# A nanobody against a Ruminococcus XRE-family regulator

The target is a transcriptional regulator with an XRE-family HTH domain, from Ruminococcus.

Target sequence: MMKIDLLAIGQRIQNQRLSLGYTQQYVYEKLDISQNHYSRIENGHAGMSFEILLQLSEILEISTDYILMGTPAPTDNIELLNSYKLLNQKQKKYIDDHIKLFVNSNLK

Starting nanobody, numbered sequentially along the chain: EVQLVESGGGLVQAGGSLRLSCAASGSTSSDRVMRWYRQAPGKQRELVASIIDDSDTRYVDSVKGRFTISRDNAENTLYLQMNSLKPEDTAVYYCWDGPLNNDPEPYWGQGTQVTVSS

Modelled complex:
Amino acid sequence: MMKIDLLAIGQRIQNQRLSLGYTQQYVYEKLDISQNHYSRIENGHAGMSFEILLQLSEILEISTDYILMGTPAPTDNIELLNSYKLLNQKQKKYIDDHIKLFVNSNLK
Amino acid sequence: EVQLVESGGGLVQAGGSLRLSCAASGSTSSDRVMRWYRQAPGKQRELVASIIDDSDTRYVDSVKGRFTISRDNAENTLYLQMNSLKPEDTAVYYCWDGPLNNDPEPYWGQGTQVTVSS
């Protein structure tokens, strides 16, 4: 049974950001989200959309599987990412909202 | 500089309750992340609960529904209400305080022992 651990996810994001020498400001400005939202993600108190996850993977130069699970991913994520990239903004928001809902139901 | 002092630990029978306190001295703000960690003998220190502000709380699964983290910003005090205690909750409990919006420079307390007898 897979579990999403927001506290661990946030810690991995923070550790990687620090290893690259980036400030929080550099990252949340590139993501175009508020400081408060980014800080809560990094501290494990907020989830993230698929779009933010993909952008963080690019900004921080780590795989989405590492962010989510803490282990290097095989190439399985490439098909999902390629499919997501083909979506328009309405479709992306729809997918993001449902992923957030599904993740939140598993945390209870 | 912040100093953290835990209190409220002790010996309690299974099914009982304890309330831990962590008094923070020095400069603190509501823009901090505060946490409780615990370390049982021979095990790694593990996160128990985390709070931002006075209402945004997170718990590990093993304590959900039994433990409640809270803070009183006016008194600079973090609390952990522990109900329905089990022998596996036996550990040294540590208070943790770190910045929300800046790179972490966290502070640790010295710890308070909680022992739950069967």

Every structure and binding outcome here is a prediction from a computed interface, with nothing measured.

## Near target His45 and Gln14

Q: In the nanobody's CDR2, Ile52 rests against target Arg40 and His45, while Arg58 lies against His45 and hydrogen-bonds to its backbone. What does p.Ile52Lys/p.Arg58Ser do?

A: It is predicted to impair binding severely, and no reliable pose emerges. Lysine may be repelled by target Arg40, and serine may be too short to cover His45. The starting design remains the parent sequence, the best so far on which each step builds.

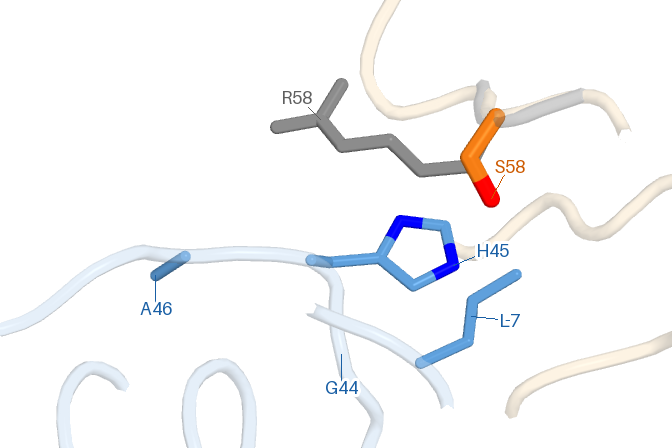
Overlaid on the parent's pose, p.Arg58Ser is shown near target Leu7 and His45, with the old side chain gray, the new one orange and target residues blue. In every panel, a dashed line is a polar contact in that particular model; only those that persist from model to model count as bonds in the text.

Q: Met34 in CDR1 has no stable target contact, and Pro104 in CDR3 leans on target Gln14. How does p.Met34Thr/p.Pro104Glu fare?

A: It comes out ahead in the prediction and becomes the parent sequence. Neither new residue holds a contact, but nanobody Leu100 gains a backbone hydrogen bond to target Gln24. The benefit may be indirect, perhaps through loop shape.

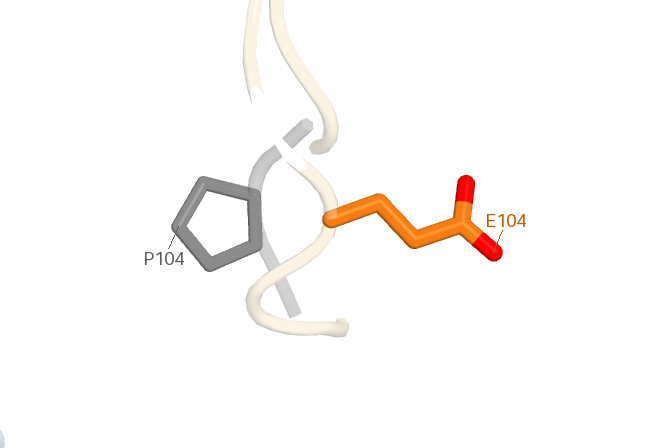
The p.Pro104Glu site, with the old binder overlaid on the new pose, has no target residue close enough to draw.

## CDR1 and target Asn43

Q: Val33 in CDR1 sits against target Asn43. Arg58 keeps its His45 contacts and now also reaches target Leu7. What follows from p.Val33Gln/p.Arg58His?

A: The pair is predicted to be very damaging, leaving the placement uncertain. Glutamine may crowd a spot suited to valine, or histidine may fit poorly between Leu7 and His45.

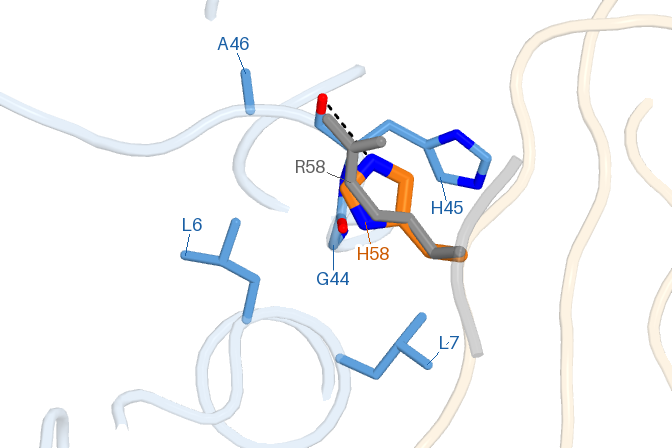
Here p.Arg58His appears with target Leu6, Leu7 and His45.

Q: What about p.Val33Thr/p.Ile52Val, changing the valine against target Asn43 and the isoleucine against target Arg40 and His45?

A: This step falls far behind in the prediction, without a dependable pose. Threonine adds polarity and valine removes a carbon, so these modest changes suggest that close nonpolar packing matters at one or both sites.

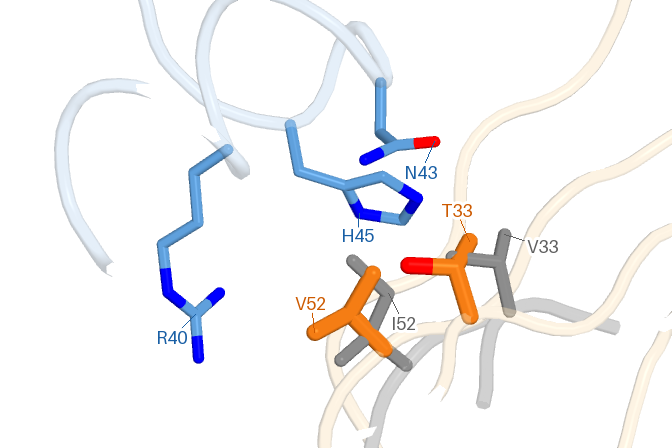
The mutations p.Val33Thr/p.Ile52Val are drawn with target Arg40, Asn43 and His45.

Q: Val33 touches target Asn43, and nearby Arg35 hydrogen-bonds to it. Does p.Val33Gln/p.Arg35Ser help or hurt?

A: Predicted binding is badly impaired, and the model finds no convincing arrangement. Serine probably cannot reach Asn43, although the glutamine, shared with an earlier setback, could also be responsible.

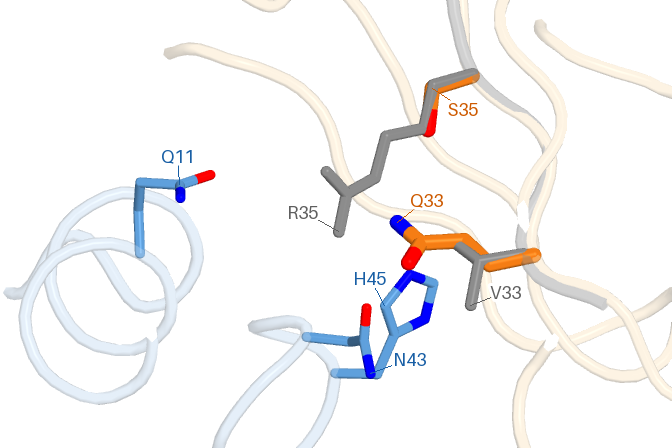
Laid onto the parent's pose, p.Val33Gln/p.Arg35Ser is shown with target Gln11, Asn43 and His45.

## Facing target Arg40, Arg17 and Ser39

Q: Asp56 in CDR2 forms a salt bridge with target Arg40, and both hydrogen-bonds to and lies against His45. Asp103 in CDR3 pairs with target Arg17 and touches Leu18, though it is close to the like-charged Glu42. What happens with p.Asp56Val/p.Asp103Gly?

A: Heavy damage is predicted, with no trustworthy pose. Losing the charged partners of both arginines plausibly outweighs any relief near Glu42.

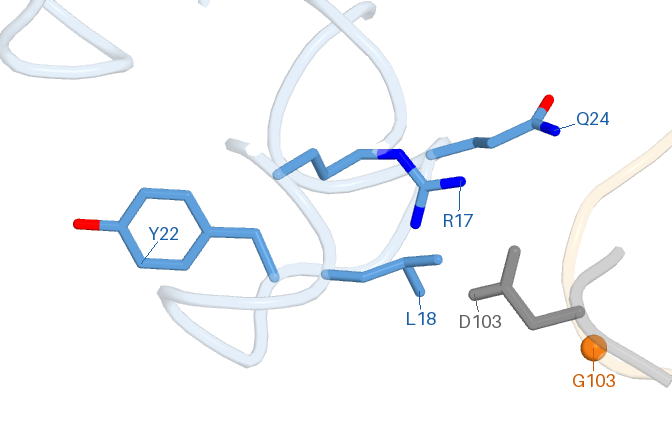
On the parent's pose, p.Asp103Gly is shown beside target Arg17, Leu18 and Gln24.

Q: Tyr59 in CDR2 only grazes target Leu7, as Asn102 in CDR3 does target Gln24. What is the effect of p.Tyr59His/p.Asn102Asp?

A: The variant comes out behind in the prediction. His59 makes no lasting contact. Asp102 settles against Gln24 and pairs with target Arg17, and nanobody Asn101 gains a hydrogen bond to target Gln35. However, Asp103 loses its hold on Arg17 and Leu18, so the new acid seems to displace an existing partner.

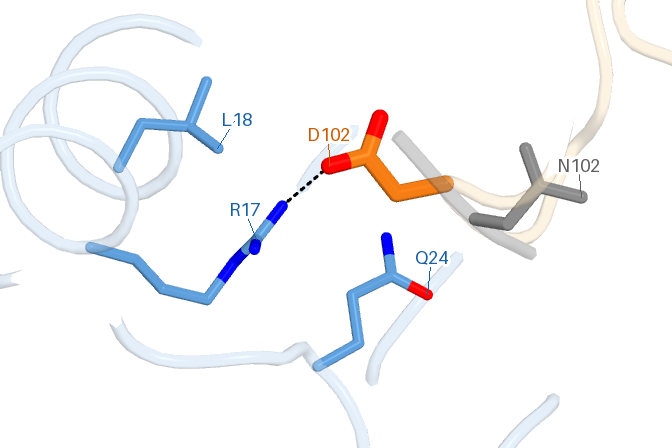
Target Arg17, Leu18 and Gln24 are drawn around p.Asn102Asp.

Q: Asp56 engages target Arg40 and His45. Leu100 in CDR3 rests on target Ser39 and bonds to Gln24 through the backbone. How does p.Asp56Glu/p.Leu100Glu do?

A: It is predicted to impair binding greatly, and the pose becomes unreliable. Position 56 keeps its charge, so the extra length may spoil its geometry, or a charge at 100 may be unwelcome.

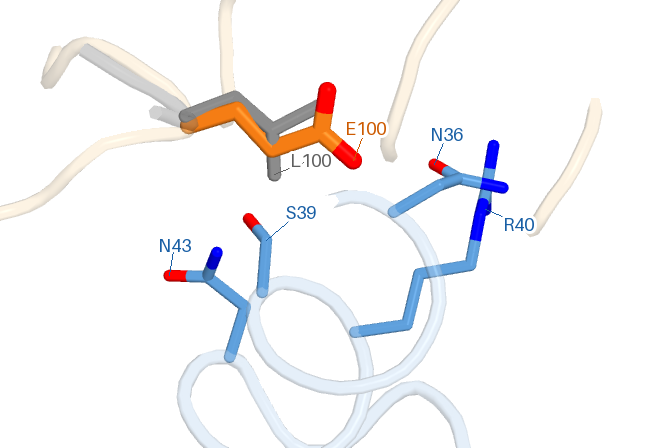
This view shows p.Leu100Glu with target Asn36, Ser39, Arg40 and Asn43.

Q: And p.Asp56Leu/p.Leu100Pro, at those same contacts with target Arg40, His45, Ser39 and Gln24?

A: The prediction puts it far behind, again with no settled pose. Leucine cannot form a salt bridge, and proline restricts the backbone and lacks its amide hydrogen. Either could be costly.

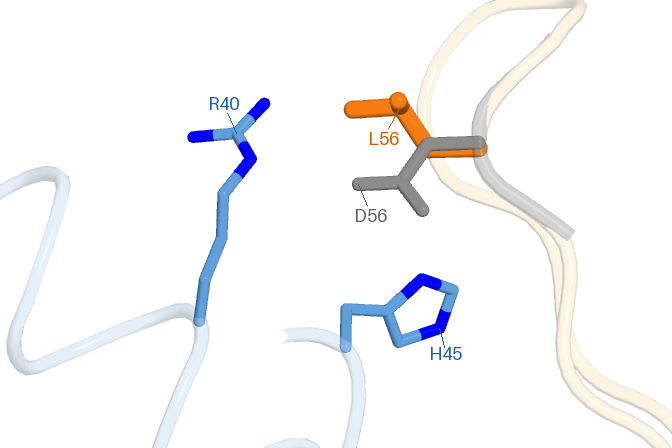
Overlaid on the parent's pose, p.Asp56Leu appears with target Arg40 and His45.

## CDR3 and the target's helices

Q: What does p.Leu100Arg do alone, replacing the leucine that contacts target Ser39 and Gln24?

A: It is predicted to be damaging. Arg100 keeps those contacts and adds hydrogen bonds to target Asn36, Ser39 and Asn43, while nanobody Asn101 and Asn102 find new bonds around target Gln14, Arg17 and Gln24. Yet Asn101 leaves target Gln35 and Ser39, and nanobody Asp53 loses its salt bridge to target Arg40. The new bonds apparently fail to repay the rearrangement.

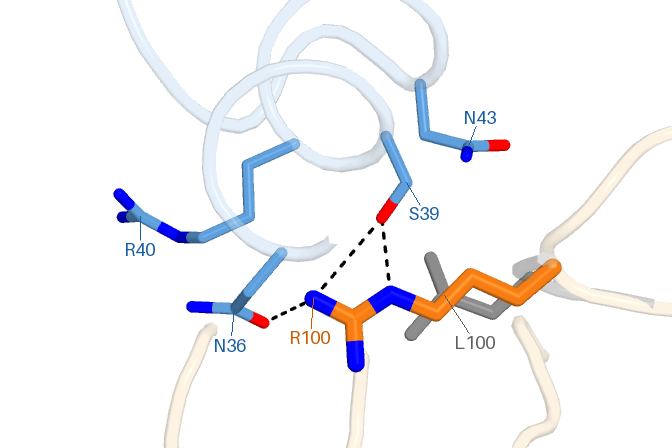
The mutation p.Leu100Arg is shown among target Asn36, Ser39, Arg40 and Asn43.

Q: With Val33 against target Asn43 and Asp103 on target Arg17 and Leu18, where does p.Val33Tyr/p.Asp103Ser land?

A: Far behind in the prediction, with no credible pose. The ring may be too bulky for position 33, and serine offers Arg17 no charge.

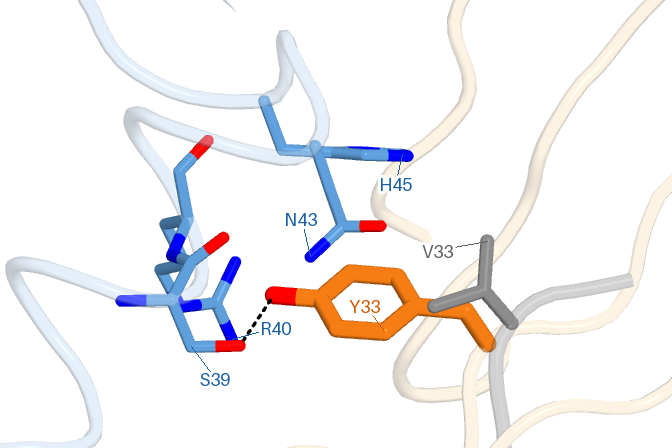
Here p.Val33Tyr is drawn with target Ser39, Arg40, Asn43 and His45.

Q: What if p.Asp103Gln alone alters the contact with target Arg17 and Leu18?

A: This is predicted to impair binding. Gln103 has no persistent target contact, and nanobody Leu100 loses its backbone bond to target Gln24. The aspartate's salt bridge likely helps anchor the surrounding loop.

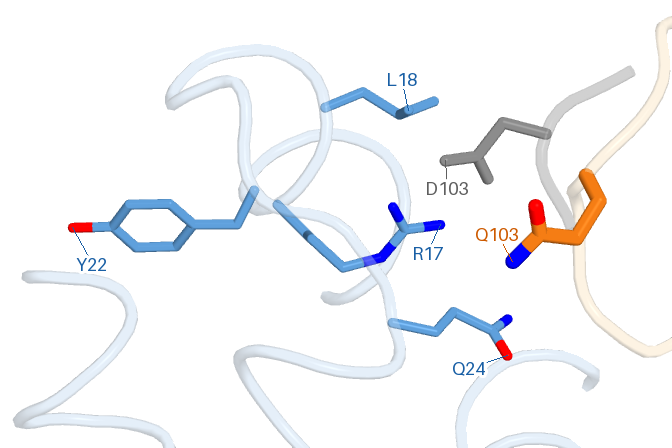
Target Arg17, Leu18, Tyr22 and Gln24 accompany p.Asp103Gln.

Q: Ser50 in CDR2 touches and hydrogen-bonds to target His45, and Leu100 contacts target Ser39 and Gln24. What comes of p.Ser50Arg/p.Leu100Tyr?

A: The combination is predicted to be highly damaging, and its placement is unresolved. Both side chains grow, so crowding at either site is plausible.

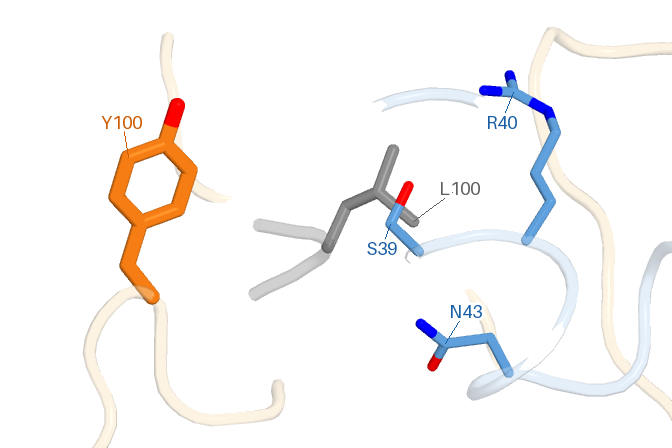
Laid onto the parent's pose, p.Leu100Tyr is shown with target Ser39, Arg40 and Asn43.

## Target Leu7, Gln35 and Arg40

Q: Arg58 lies against target Leu7 and His45 and bonds to the His45 backbone, while Tyr59 brushes Leu7. How does p.Arg58Glu/p.Tyr59Ile compare?

A: It comes out behind in the prediction. Glu58 keeps the packing without the hydrogen bond, and Ile59 holds no contact. In the framework, Asp61 now presses against target Lys3, but Lys64 also approaches that positive charge. Repulsion there, or an acid beside nonpolar Leu7, may contribute.

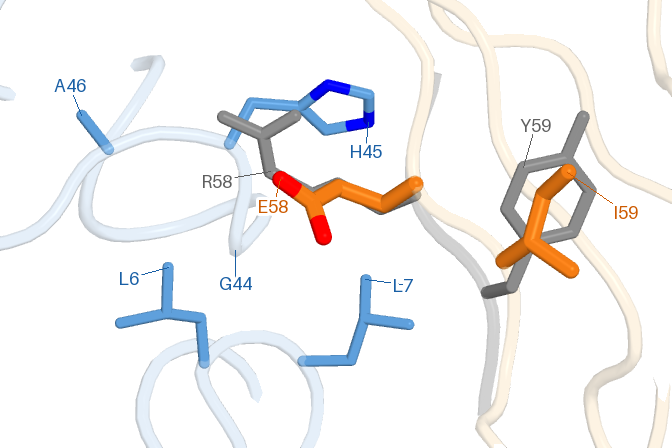
The pair p.Arg58Glu/p.Tyr59Ile appears with target Leu6, Leu7 and His45.

Q: Asn101 in CDR3 touches target Gln35 and hydrogen-bonds to Ser39. What does p.Asn101Tyr bring?

A: It is predicted to improve binding and is carried into the parent sequence. Tyr101 lies across Gln35 and Ser39 and hydrogen-bonds to target Asn36, although nanobody Val33 loses touch with target Asn43. The ring probably covers this helix surface better while still offering a polar tip.

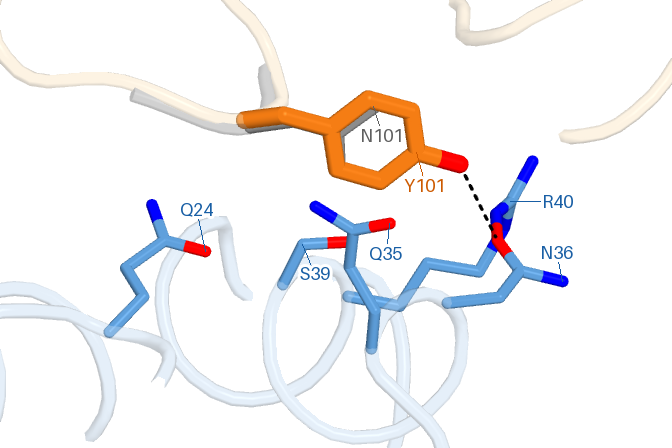
This close-up shows p.Asn101Tyr with target Gln35, Asn36 and Ser39.

Q: Asp53 in CDR2 forms a salt bridge with target Arg40, and Asp103 engages target Arg17 and Leu18. What results from p.Asp53Trp/p.Asp103Val?

A: Severely impaired binding is predicted, with no reliable pose. Losing Asp103 already hurts on its own, so the tryptophan's share is unknown.

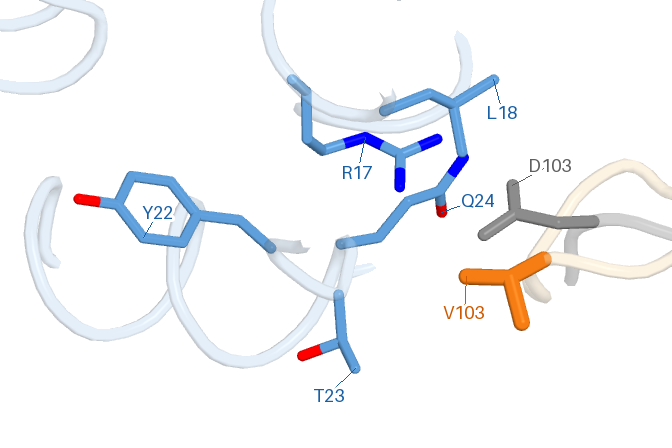
The mutation p.Asp103Val is drawn near target Arg17, Leu18 and Gln24.

Q: Asp53 pairs with target Arg40, and in this parent sequence Arg58 simply rests on target His45. What about p.Asp53Arg/p.Arg58Leu?

A: The step is predicted to be advantageous, and both mutations are kept. Arg53 gives up the salt bridge and just skims target Asn36, while Leu58 nestles against target Leu7 and His45. Nanobody Val33 returns to target Asn43, and Leu100 gains a backbone bond to target Ser39. Nonpolar packing at 58 may explain the gain, but neither mutation is tested alone.

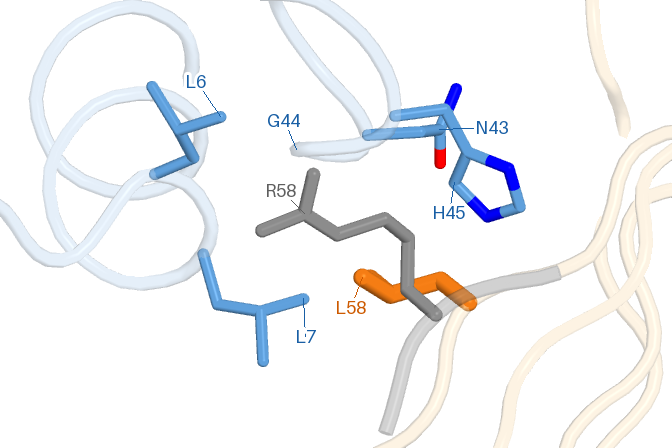
Target Leu7, Gly44 and His45 are shown around p.Arg58Leu.

## The interface as a whole

The best design carries p.Met34Thr/p.Asp53Arg/p.Arg58Leu/p.Asn101Tyr/p.Pro104Glu. It comes out far ahead of the start in the prediction, with moderate confidence in its interface.

Final sequence: EVQLVESGGGLVQAGGSLRLSCAASGSTSSDRVTRWYRQAPGKQRELVASIIRDSDTLYVDSVKGRFTISRDNAENTLYLQMNSLKPEDTAVYYCWDGPLYNDEEPYWGQGTQVTVSS

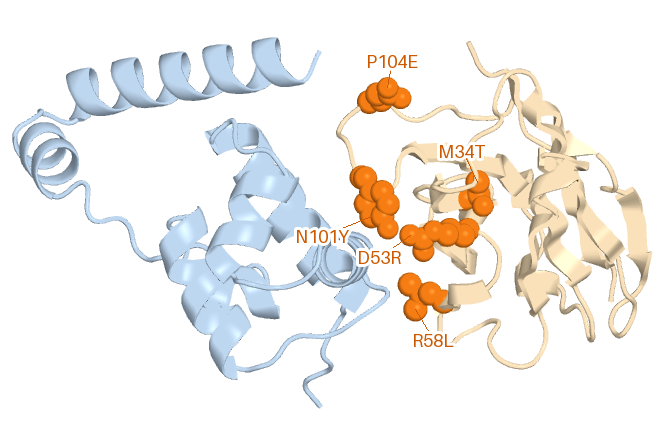
The final complex shows the target in pale blue and the binder in pale orange, with side chains that differ from the start as orange spheres.

The predictions favor a close fit around target His45, with a small polar Ser50, a nonpolar Ile52 and a short acidic Asp56, which also pairs with target Arg40. Leu58 and framework Leu47 cover target Leu7, Asp61 meets target Lys3, and Val33 and Arg35 hold target Asn43. Support for these choices comes from modelled contacts and paired mutations, so individual requirements remain uncertain.

The clearest evidence is in CDR3. The predictions favor an acid at 103 for target Arg17, an aromatic tyrosine at 101 against target Gln35 and Ser39, and leucine over arginine at 100. They argue against removing Asp103 or placing a competing acid beside it, and every variant changing Val33, Ile52 or Asp56 falls far behind. Extra polar contacts do not guarantee a predicted gain, and the Asp53 salt bridge appears dispensable, at least alongside Leu58.